Researcher: The target is a bacterial SRPBCC family protein, with the sequence MGYSALLERTVNKPRSEVFGALNDFGGIGRLVPQICKNVDLAGKGIGAKRTIELNPDSGLEGVVVERVEVAYDERVFSYSIIGENPLPVKDYTAVVELEDAGSGQCRVRYGSNWVPDGMDAGELKTMFETLYGQILDGIEAQ

The starting design is a 65-residue minibinder: SKEELDEEIDKEAEKILEEMAKPGVSREEAQRLSKRILILVNYSGNEELVEKWKKRVAKVLKKKQ

Predicted starting complex, target first:
């Protein structure tokens, strides 16, 4: 299976901690405060929704709503953009795959699939992979 | 093991399929549940599971209006 964007990286945290940071769905603003001005969480677990007010300093404005699709056995975490979407993409779904990497480390495959909508696919791929790196940096910094 | 993971994913997919097939489940909700199935089976990396479940979810979705 291919992803529209994919960042693969070993993170210096155990798999359970990486999964826990992702699964703390409303906490994305603490991981990437440079991107999130405000985050509201509704619900818990699969089907939970986070409403993200984007930080204008990021160069992006607007509100993104995301819903948890999968949270499986600390191995797979997945979410989709739903509703109104200021980003130049359609049908966005992220799938984050986690594997133990030994020595208290976690191998992460942070992937997404989407359809470009008003921006070149290569530029979008780079933008998302940069964002995924920032999220993983935030997780490692905790 | 890989075989145990595939069996677990297949069982989880069966549970989700049963839910999406229920008479009171709308097409929109069934589509959301099918997406969950496909994410899990794609994660397995097992092409036989992926093909099996693509066919099964499509059949259930076709019956929804």
């Amino acid at each position: 299976m291919g992803y529209s964007a994919l960042l693969e990286r070993t993170v210096n945290k155990p798999r359970s901690e990486v999964f826990g940071a992702l699964n703390d769905f409303g906490g994305i603003g603490r991981l990437v405060p440079q991107i999130c001005k405000n985050v509201d969480l509704a619900g818990k677990g699969i089907g939970a929704k986070r409403t993200i007010e984007l930080n204008p300093d990021s160069g992006l404005e607007g509100v993104v709503v995301e819903r948890v699709e999968v949270a499986y056995d600390e191995r797979v975490f997945s979410y989709s953009i739903i509703g109104e979407n200021p980003l130049p993409v359609k049908d966005y779904t992220a799938v984050v795959e986690l594997e133990d990497a030994g020595s208290g480390q976690c191998r992460v495959r942070y992937g997404s699939n989407w359809v470009p909508d008003g921006m070149d696919a290569g530029e979008l791929k780079t933008m998302f992979e940069t964002l995924y790196g920032q999220i993983l940096d935030g997780i490692e910094a905790q | 093991s890989k075989e145990e993971l595939d069996e677990e994913i297949d069982k989880e997919a069966e549970k989700i399929l049963e839910e999406m097939a229920k008479p009171g489940v709308s097409r929109e909700e069934a589509q959301r549940l099918s997406k969950r199935i496909l994410i899990l089976v794609n994660y397995s990396g097992n092409e036989e599971l992926v093909e099996k479940w693509k066919k099964r979810v499509a059949k259930v979705l076709k019956k929804k209006q």

Modeller: Every structure and binding outcome here is a computed prediction, not a measurement.

Researcher: With the starting design as the reference, the first candidate is L40→W. The binder's L40, on helix 2, packs against the target's V70 and Y72. What happens?

Modeller: The modelled interface deteriorates sharply, and the binder no longer has a reliable placement. Tryptophan is still hydrophobic, but its rigid double ring is probably too bulky for the space leucine fills.

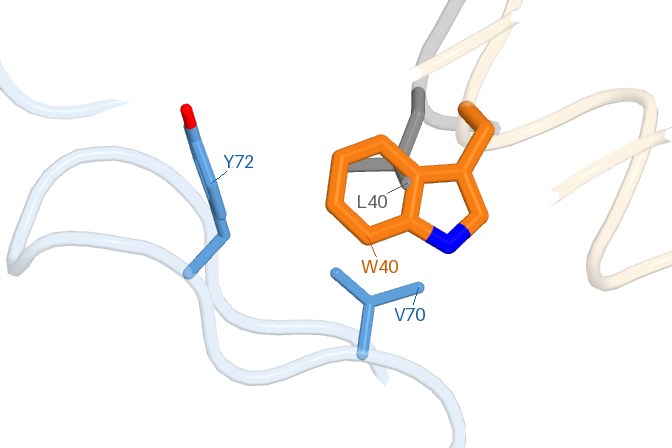
L40→W beside the target's V70 and Y72, with the old side chain in gray, the new one in orange and target residues in blue. The close-ups each come from a single predicted structure, whose polar contacts are dashed; the description keeps to bonds found in a majority of the models.

Researcher: What about I39→E? This neighbouring isoleucine rests on the target's strand residues V70, S78 and V95.

Modeller: That is expected to hurt badly, and no dependable pose emerges. Burying a carboxylate against two valines would strip away its water with little in return.

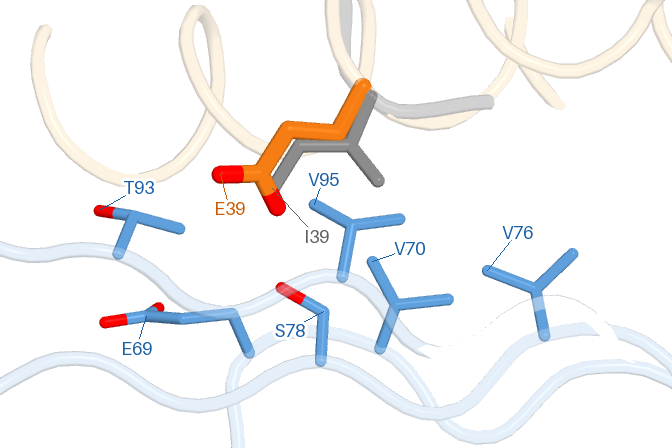
I39→E, overlaid on the reference pose, near the target's V70, S78 and V95.

Researcher: Earlier in helix 2, the binder's R32 lies against the target's R67, positive charge beside positive charge. How does R32→F fare?

Modeller: The modelled interface holds about level, so the reference stays. Phenylalanine removes the like-charge pairing and packs on the target's I46, G47 and R67. The binder's K35 gains a salt bridge to the target's E69, and I39 also reaches E69, but R36 loses its hydrogen bond to that residue's backbone. The gains and the loss may offset each other.

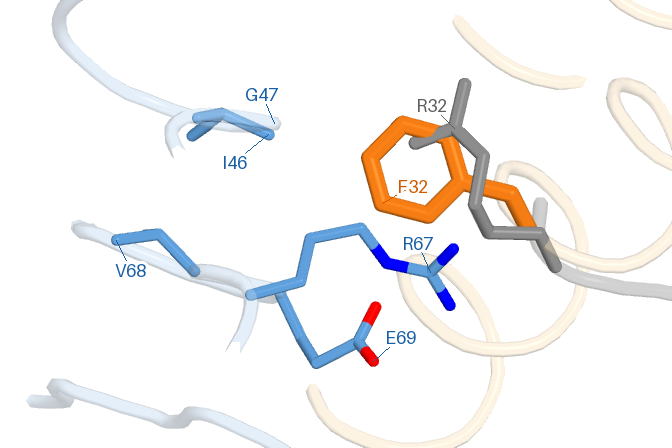
R32→F with the target's I46, G47, R67 and E69.

Researcher: The binder's K35 hydrogen-bonds to the target's S80 and T93 and packs on T93. Suppose we make K35→R.

Modeller: The substitution is expected to hurt. Arginine keeps the charge but makes no lasting contact with the target. Its broad, flat tip may be unable to meet the two hydroxyls as lysine's compact amine does.

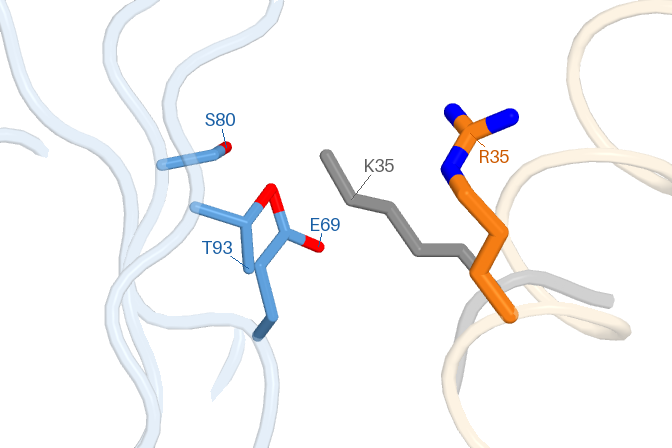
K35→R near the target's E69, S80 and T93.

Researcher: Next is L5→Q/Y43→R. The binder's L5, on helix 1, only grazes the target's Y72 and R75, while Y43, on helix 2, packs on R75, V76 and E97.

Modeller: The modelled interface deteriorates severely, leaving the binder's position uncertain. Replacing an aromatic ring with a positive charge beside the target's R75 is a plausible cause, but the two substitutions can't be separated here.

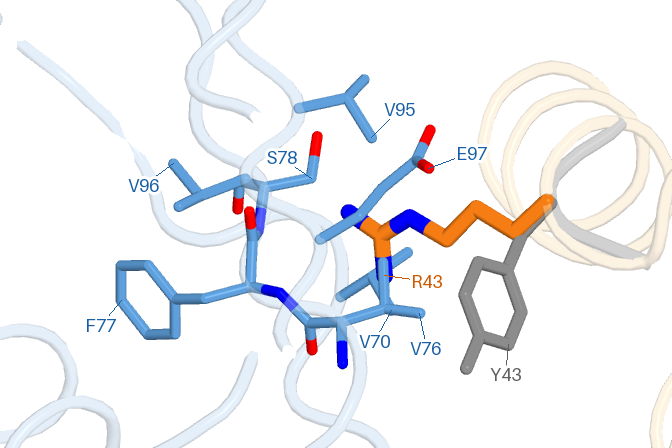
Y43→R, overlaid on the reference pose, near the target's V76, V95 and E97.

Researcher: Back to the leucine that sits on the target's V70 and Y72: what does L40→K do?

Modeller: It is expected to hurt a great deal, with no trustworthy pose. Lysine brings a charge onto a largely nonpolar patch. Taken with the tryptophan result, this suggests the site needs both hydrophobic character and roughly leucine's size.

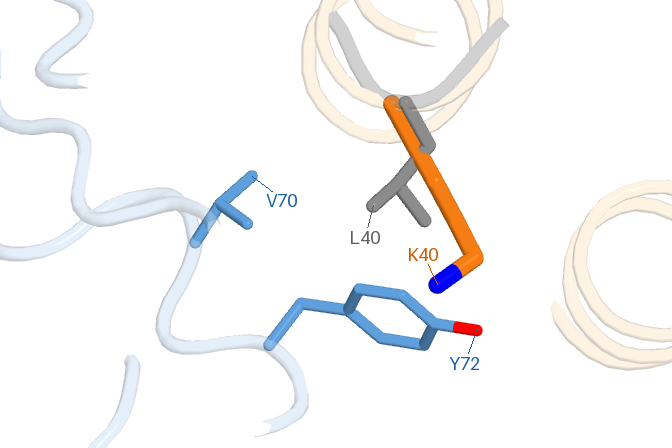
L40→K, overlaid on the reference pose, with the target's V70 and Y72.

Researcher: And L5→D, replacing the leucine that brushes the target's Y72 and R75?

Modeller: The modelled interface is essentially unchanged, and the substitution isn't kept. Aspartate does form a salt bridge with R75. At an exposed edge, where water competes for both charges, such a pair may add little.

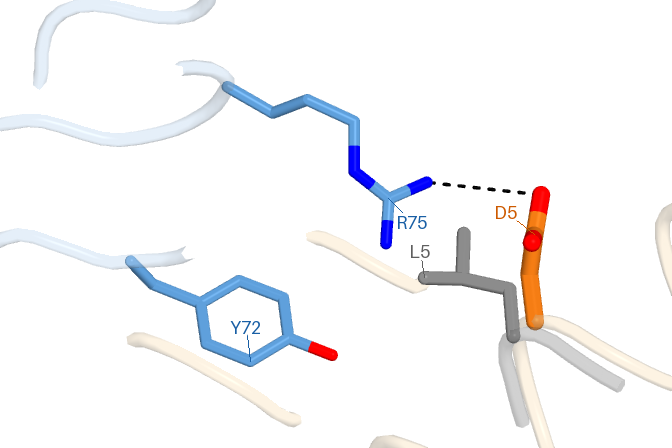
L5→D near the target's Y72 and R75.

Researcher: Consider K35→E/N42→L. The binder's K35 bonds to the target's S80 and T93, and N42, further along helix 2, touches the target's M1.

Modeller: Together they are expected to hurt heavily, and the binder finds no convincing placement. Glutamate cannot donate lysine's hydrogen bonds, and it puts a negative charge near the target's E69. That may be the cause, though leucine could contribute too.

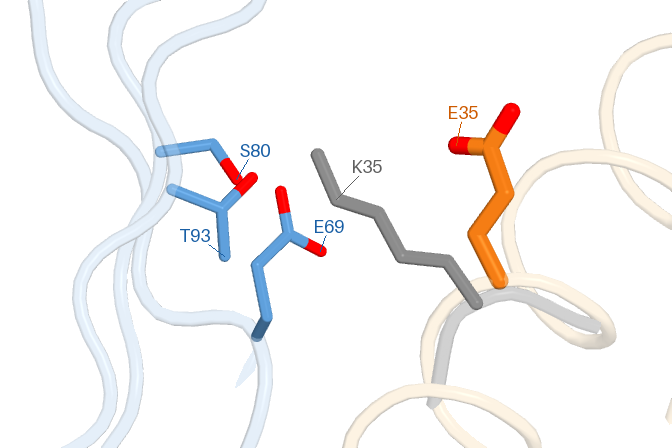
K35→E near the target's E69, S80 and T93.

Researcher: What if only the asparagine touching the target's M1 changes, with N42→E?

Modeller: No real difference is predicted, so the reference stands. Glutamate has no persistent target contact, which suggests the touch on M1 is dispensable.

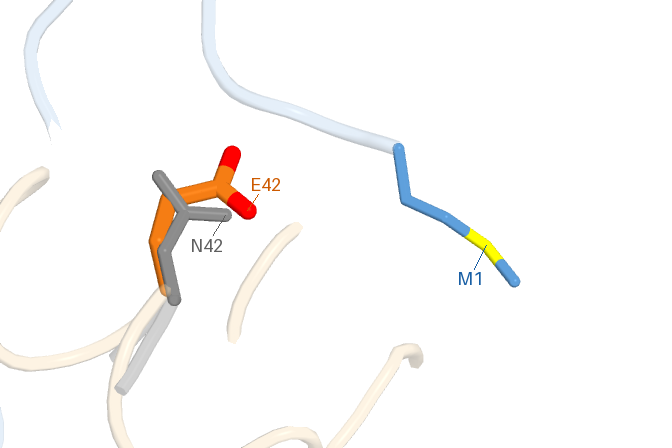
N42→E with the target's M1.

Researcher: The binder's L33 is on helix 2 and makes no stable contact with the target. What comes of L33→H?

Modeller: The modelled interface improves, and this candidate becomes the reference. Histidine makes no stable target contact either, but the binder's E12, on helix 1, now packs on the target's Y72. A small shift in how the helices sit is possible, though the contacts don't establish why this helps.

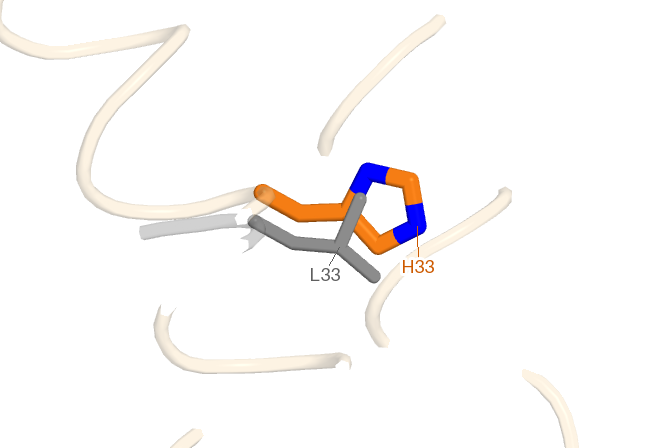
L33→H, with no target residue close enough to be drawn.

Researcher: With H33 in place, the next candidate is Y43→L, replacing the tyrosine that lies by the target's R75, V76 and E97.

Modeller: The modelled interface deteriorates drastically, and no reliable pose remains. Hydrophobicity alone seems insufficient here. Tyrosine's long, flat ring probably covers this mixed polar and nonpolar surface in a way leucine cannot.

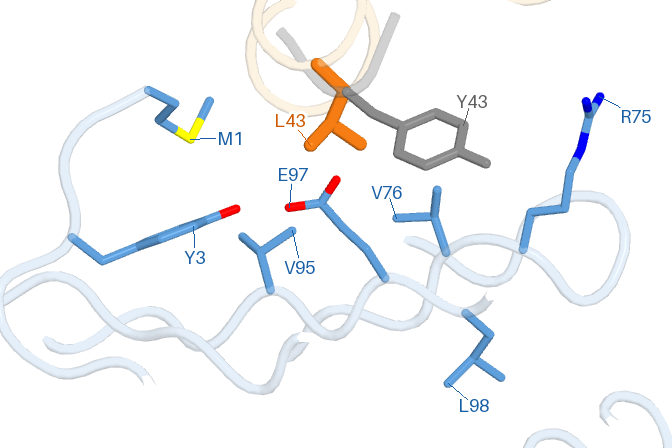
Y43→L near the target's R75, V76 and E97.

Researcher: How about E12→Q, at the binder glutamate that now packs on the target's Y72?

Modeller: It is expected to hurt. Glutamine doesn't maintain the contact with Y72. The two side chains are nearly the same size, so the charge may help hold glutamate in position, although the contacts don't show how.

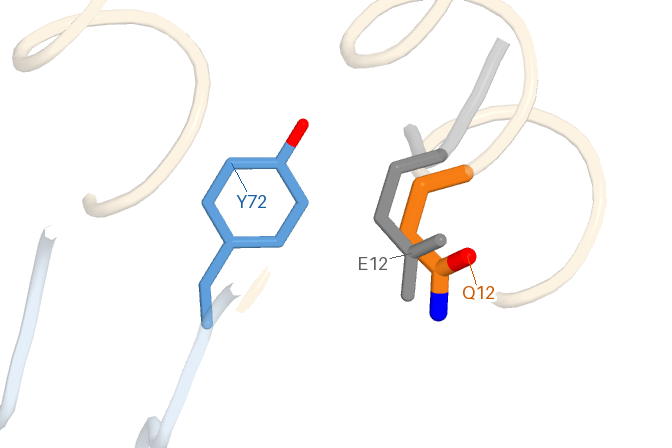
E12→Q with the target's Y72.

Researcher: In this reference, the binder's L5 packs on the target's R75. What is the outcome of L5→R?

Modeller: The modelled interface stays much the same, and the substitution is left behind. Arginine makes no sustained target contact, perhaps turning toward solvent. Position 5 appears tolerant, since neither charge makes much difference as a single substitution.

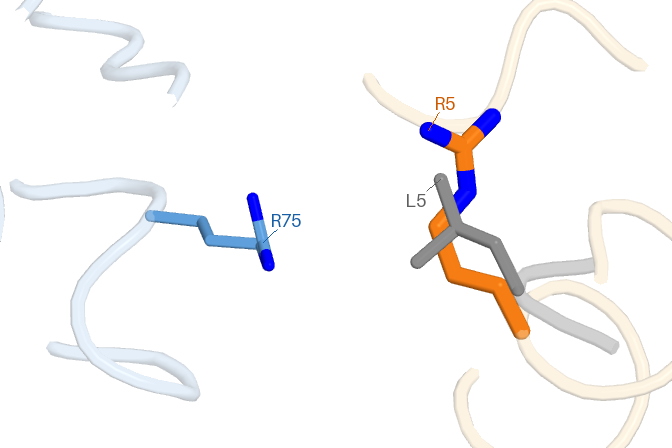
L5→R near the target's R75.

Researcher: Now take L5→D/R32→F. The binder's L5 rests on the target's R75, and R32 still sits against the like-charged R67.

Modeller: The modelled interface improves greatly, making this the new reference. D5 forms a salt bridge with R75, and F32 packs on the target's I46, G47, R67 and E69, while the binder's R36 loses its packing on V70.

Each substitution was about neutral alone in the starting design. Securing separate edges of the interface together may matter, or H33 may alter their effects. Neither was tried alone with H33, so the credit goes to the combination.

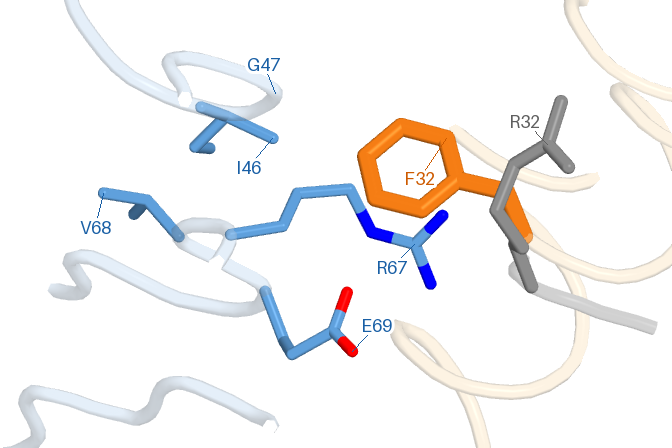
R32→F with the target's I46, G47, R67 and E69.

Researcher: From there, what about K2→R/I9→V on helix 1? The binder's K2 has no regular target contact, and I9 packs on the target's Y72.

Modeller: This pair is expected to hurt substantially. R2 also lacks a regular contact, and V9 still reaches Y72. The smaller valine might pack less snugly, but the contacts don't explain the loss, and neither substitution is isolated.

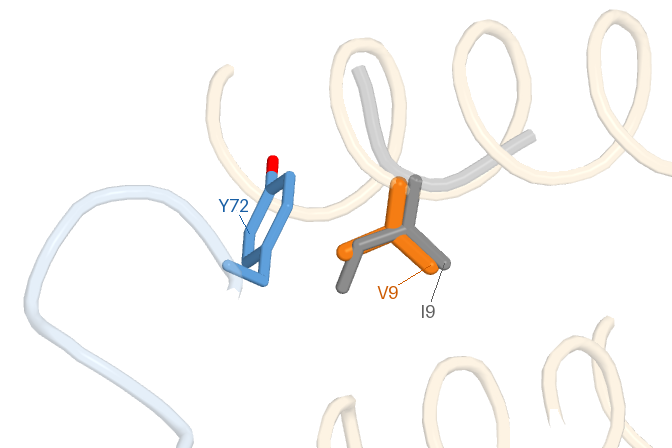
I9→V with the target's Y72.

Researcher: L38→M/R56→K changes binder residues on helices 2 and 3, neither of them in steady contact with the target. What follows?

Modeller: The modelled interface barely moves, and the reference is retained. The new side chains don't engage the target either, and both keep the general chemistry of those they replace.

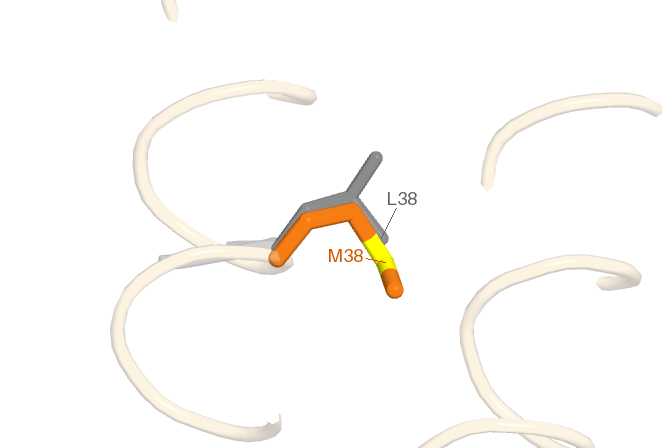
L38→M, with no target residue close enough to be drawn.

Researcher: And K11→E? This helix 1 lysine makes no lasting contact with the target.

Modeller: It is expected neither to help nor to hurt appreciably, and isn't carried forward. Glutamate likewise stays off the target, probably explaining why the charge reversal is tolerated.

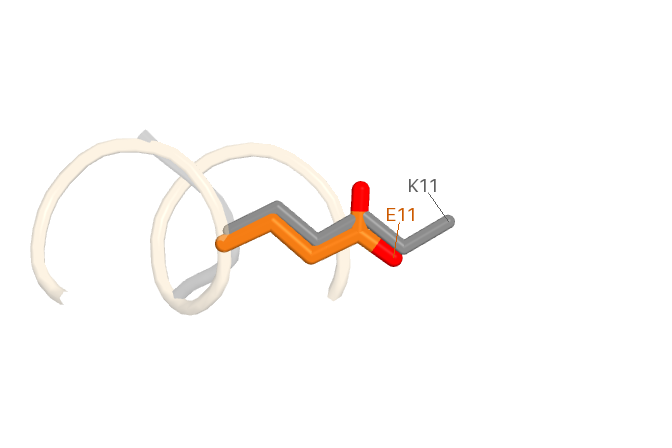
K11→E, with no target residue close enough to be drawn.

Researcher: Then there is F32→K/I39→V. The binder's F32 packs on the target's I46, G47, R67 and E69, and I39 on E69, V70, S78 and V95.

Modeller: The modelled interface deteriorates markedly. K32 packs only on R67 and brings back the like-charge pairing, while V39 keeps V70 and V95 but loses E69 and S78. The binder's R36 regains V70, and K35 stops packing on T93. Repulsion and thinner packing could both contribute, in unknown shares.

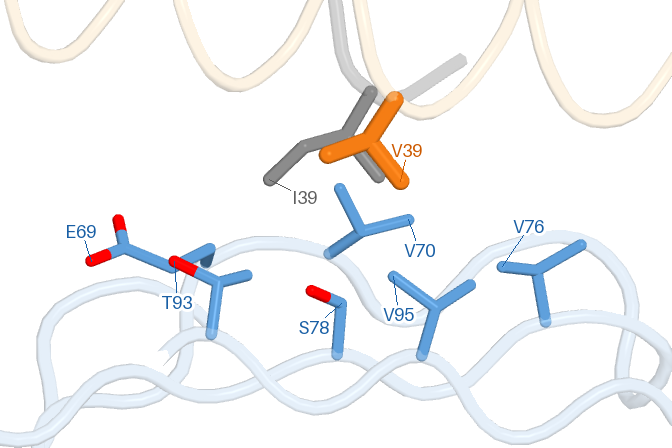
I39→V near the target's E69, V70, S78 and V95.

Researcher: Which design comes out best overall?

Modeller: The one carrying L5→D/R32→F/L33→H. Its modelled interface is much improved over the start, and its pose is predicted with confidence. Its sequence is SKEEDDEEIDKEAEKILEEMAKPGVSREEAQFHSKRILILVNYSGNEELVEKWKKRVAKVLKKKQ

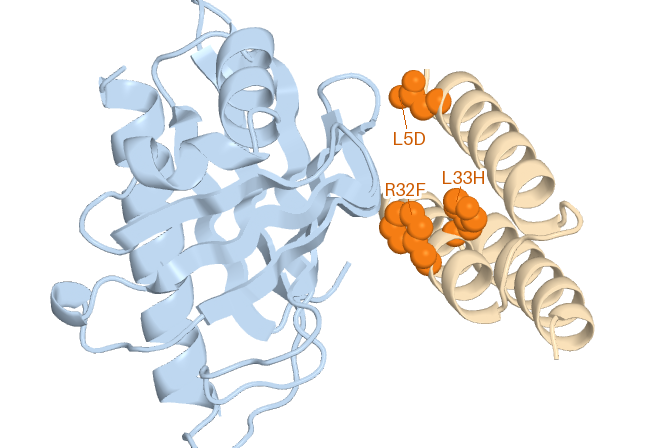
The whole final complex, with the target in pale blue, the binder in pale orange and the side chains that differ from the start as orange spheres.

Researcher: So what does this target want from a binder?

Modeller: The predictions favor a helix laid across the target's strands, with closely fitting side chains at its centre. That means isoleucine at binder position 39 against V70, S78 and V95, leucine at 40 against V70 and Y72, and tyrosine at 43 against V76 and E97. They also favor lysine at 35, which bonds to S80 and T93 and pairs with E69. The binder's R36 packs on I46 and E69, but was never varied.

Around that centre, the best model places the binder's I9 and E12 on the target's Y72. It combines an acid at 5, facing R75, with an aromatic ring at 32, beside I46, G47 and R67. Histidine at 33 is favored too, apparently indirectly.

The predictions argue against glutamate at 39, extra bulk or positive charge at 40, and trading the ring at 43 for leucine. Even mild substitutions such as K35→R and E12→Q are expected to hurt. Positive charge at 32 and valine at 9 or 39 deserve caution, though those losses come from paired substitutions. Positions 11, 38, 42 and 56 tolerate the substitutions in the level-performing candidates, without any predicted gain.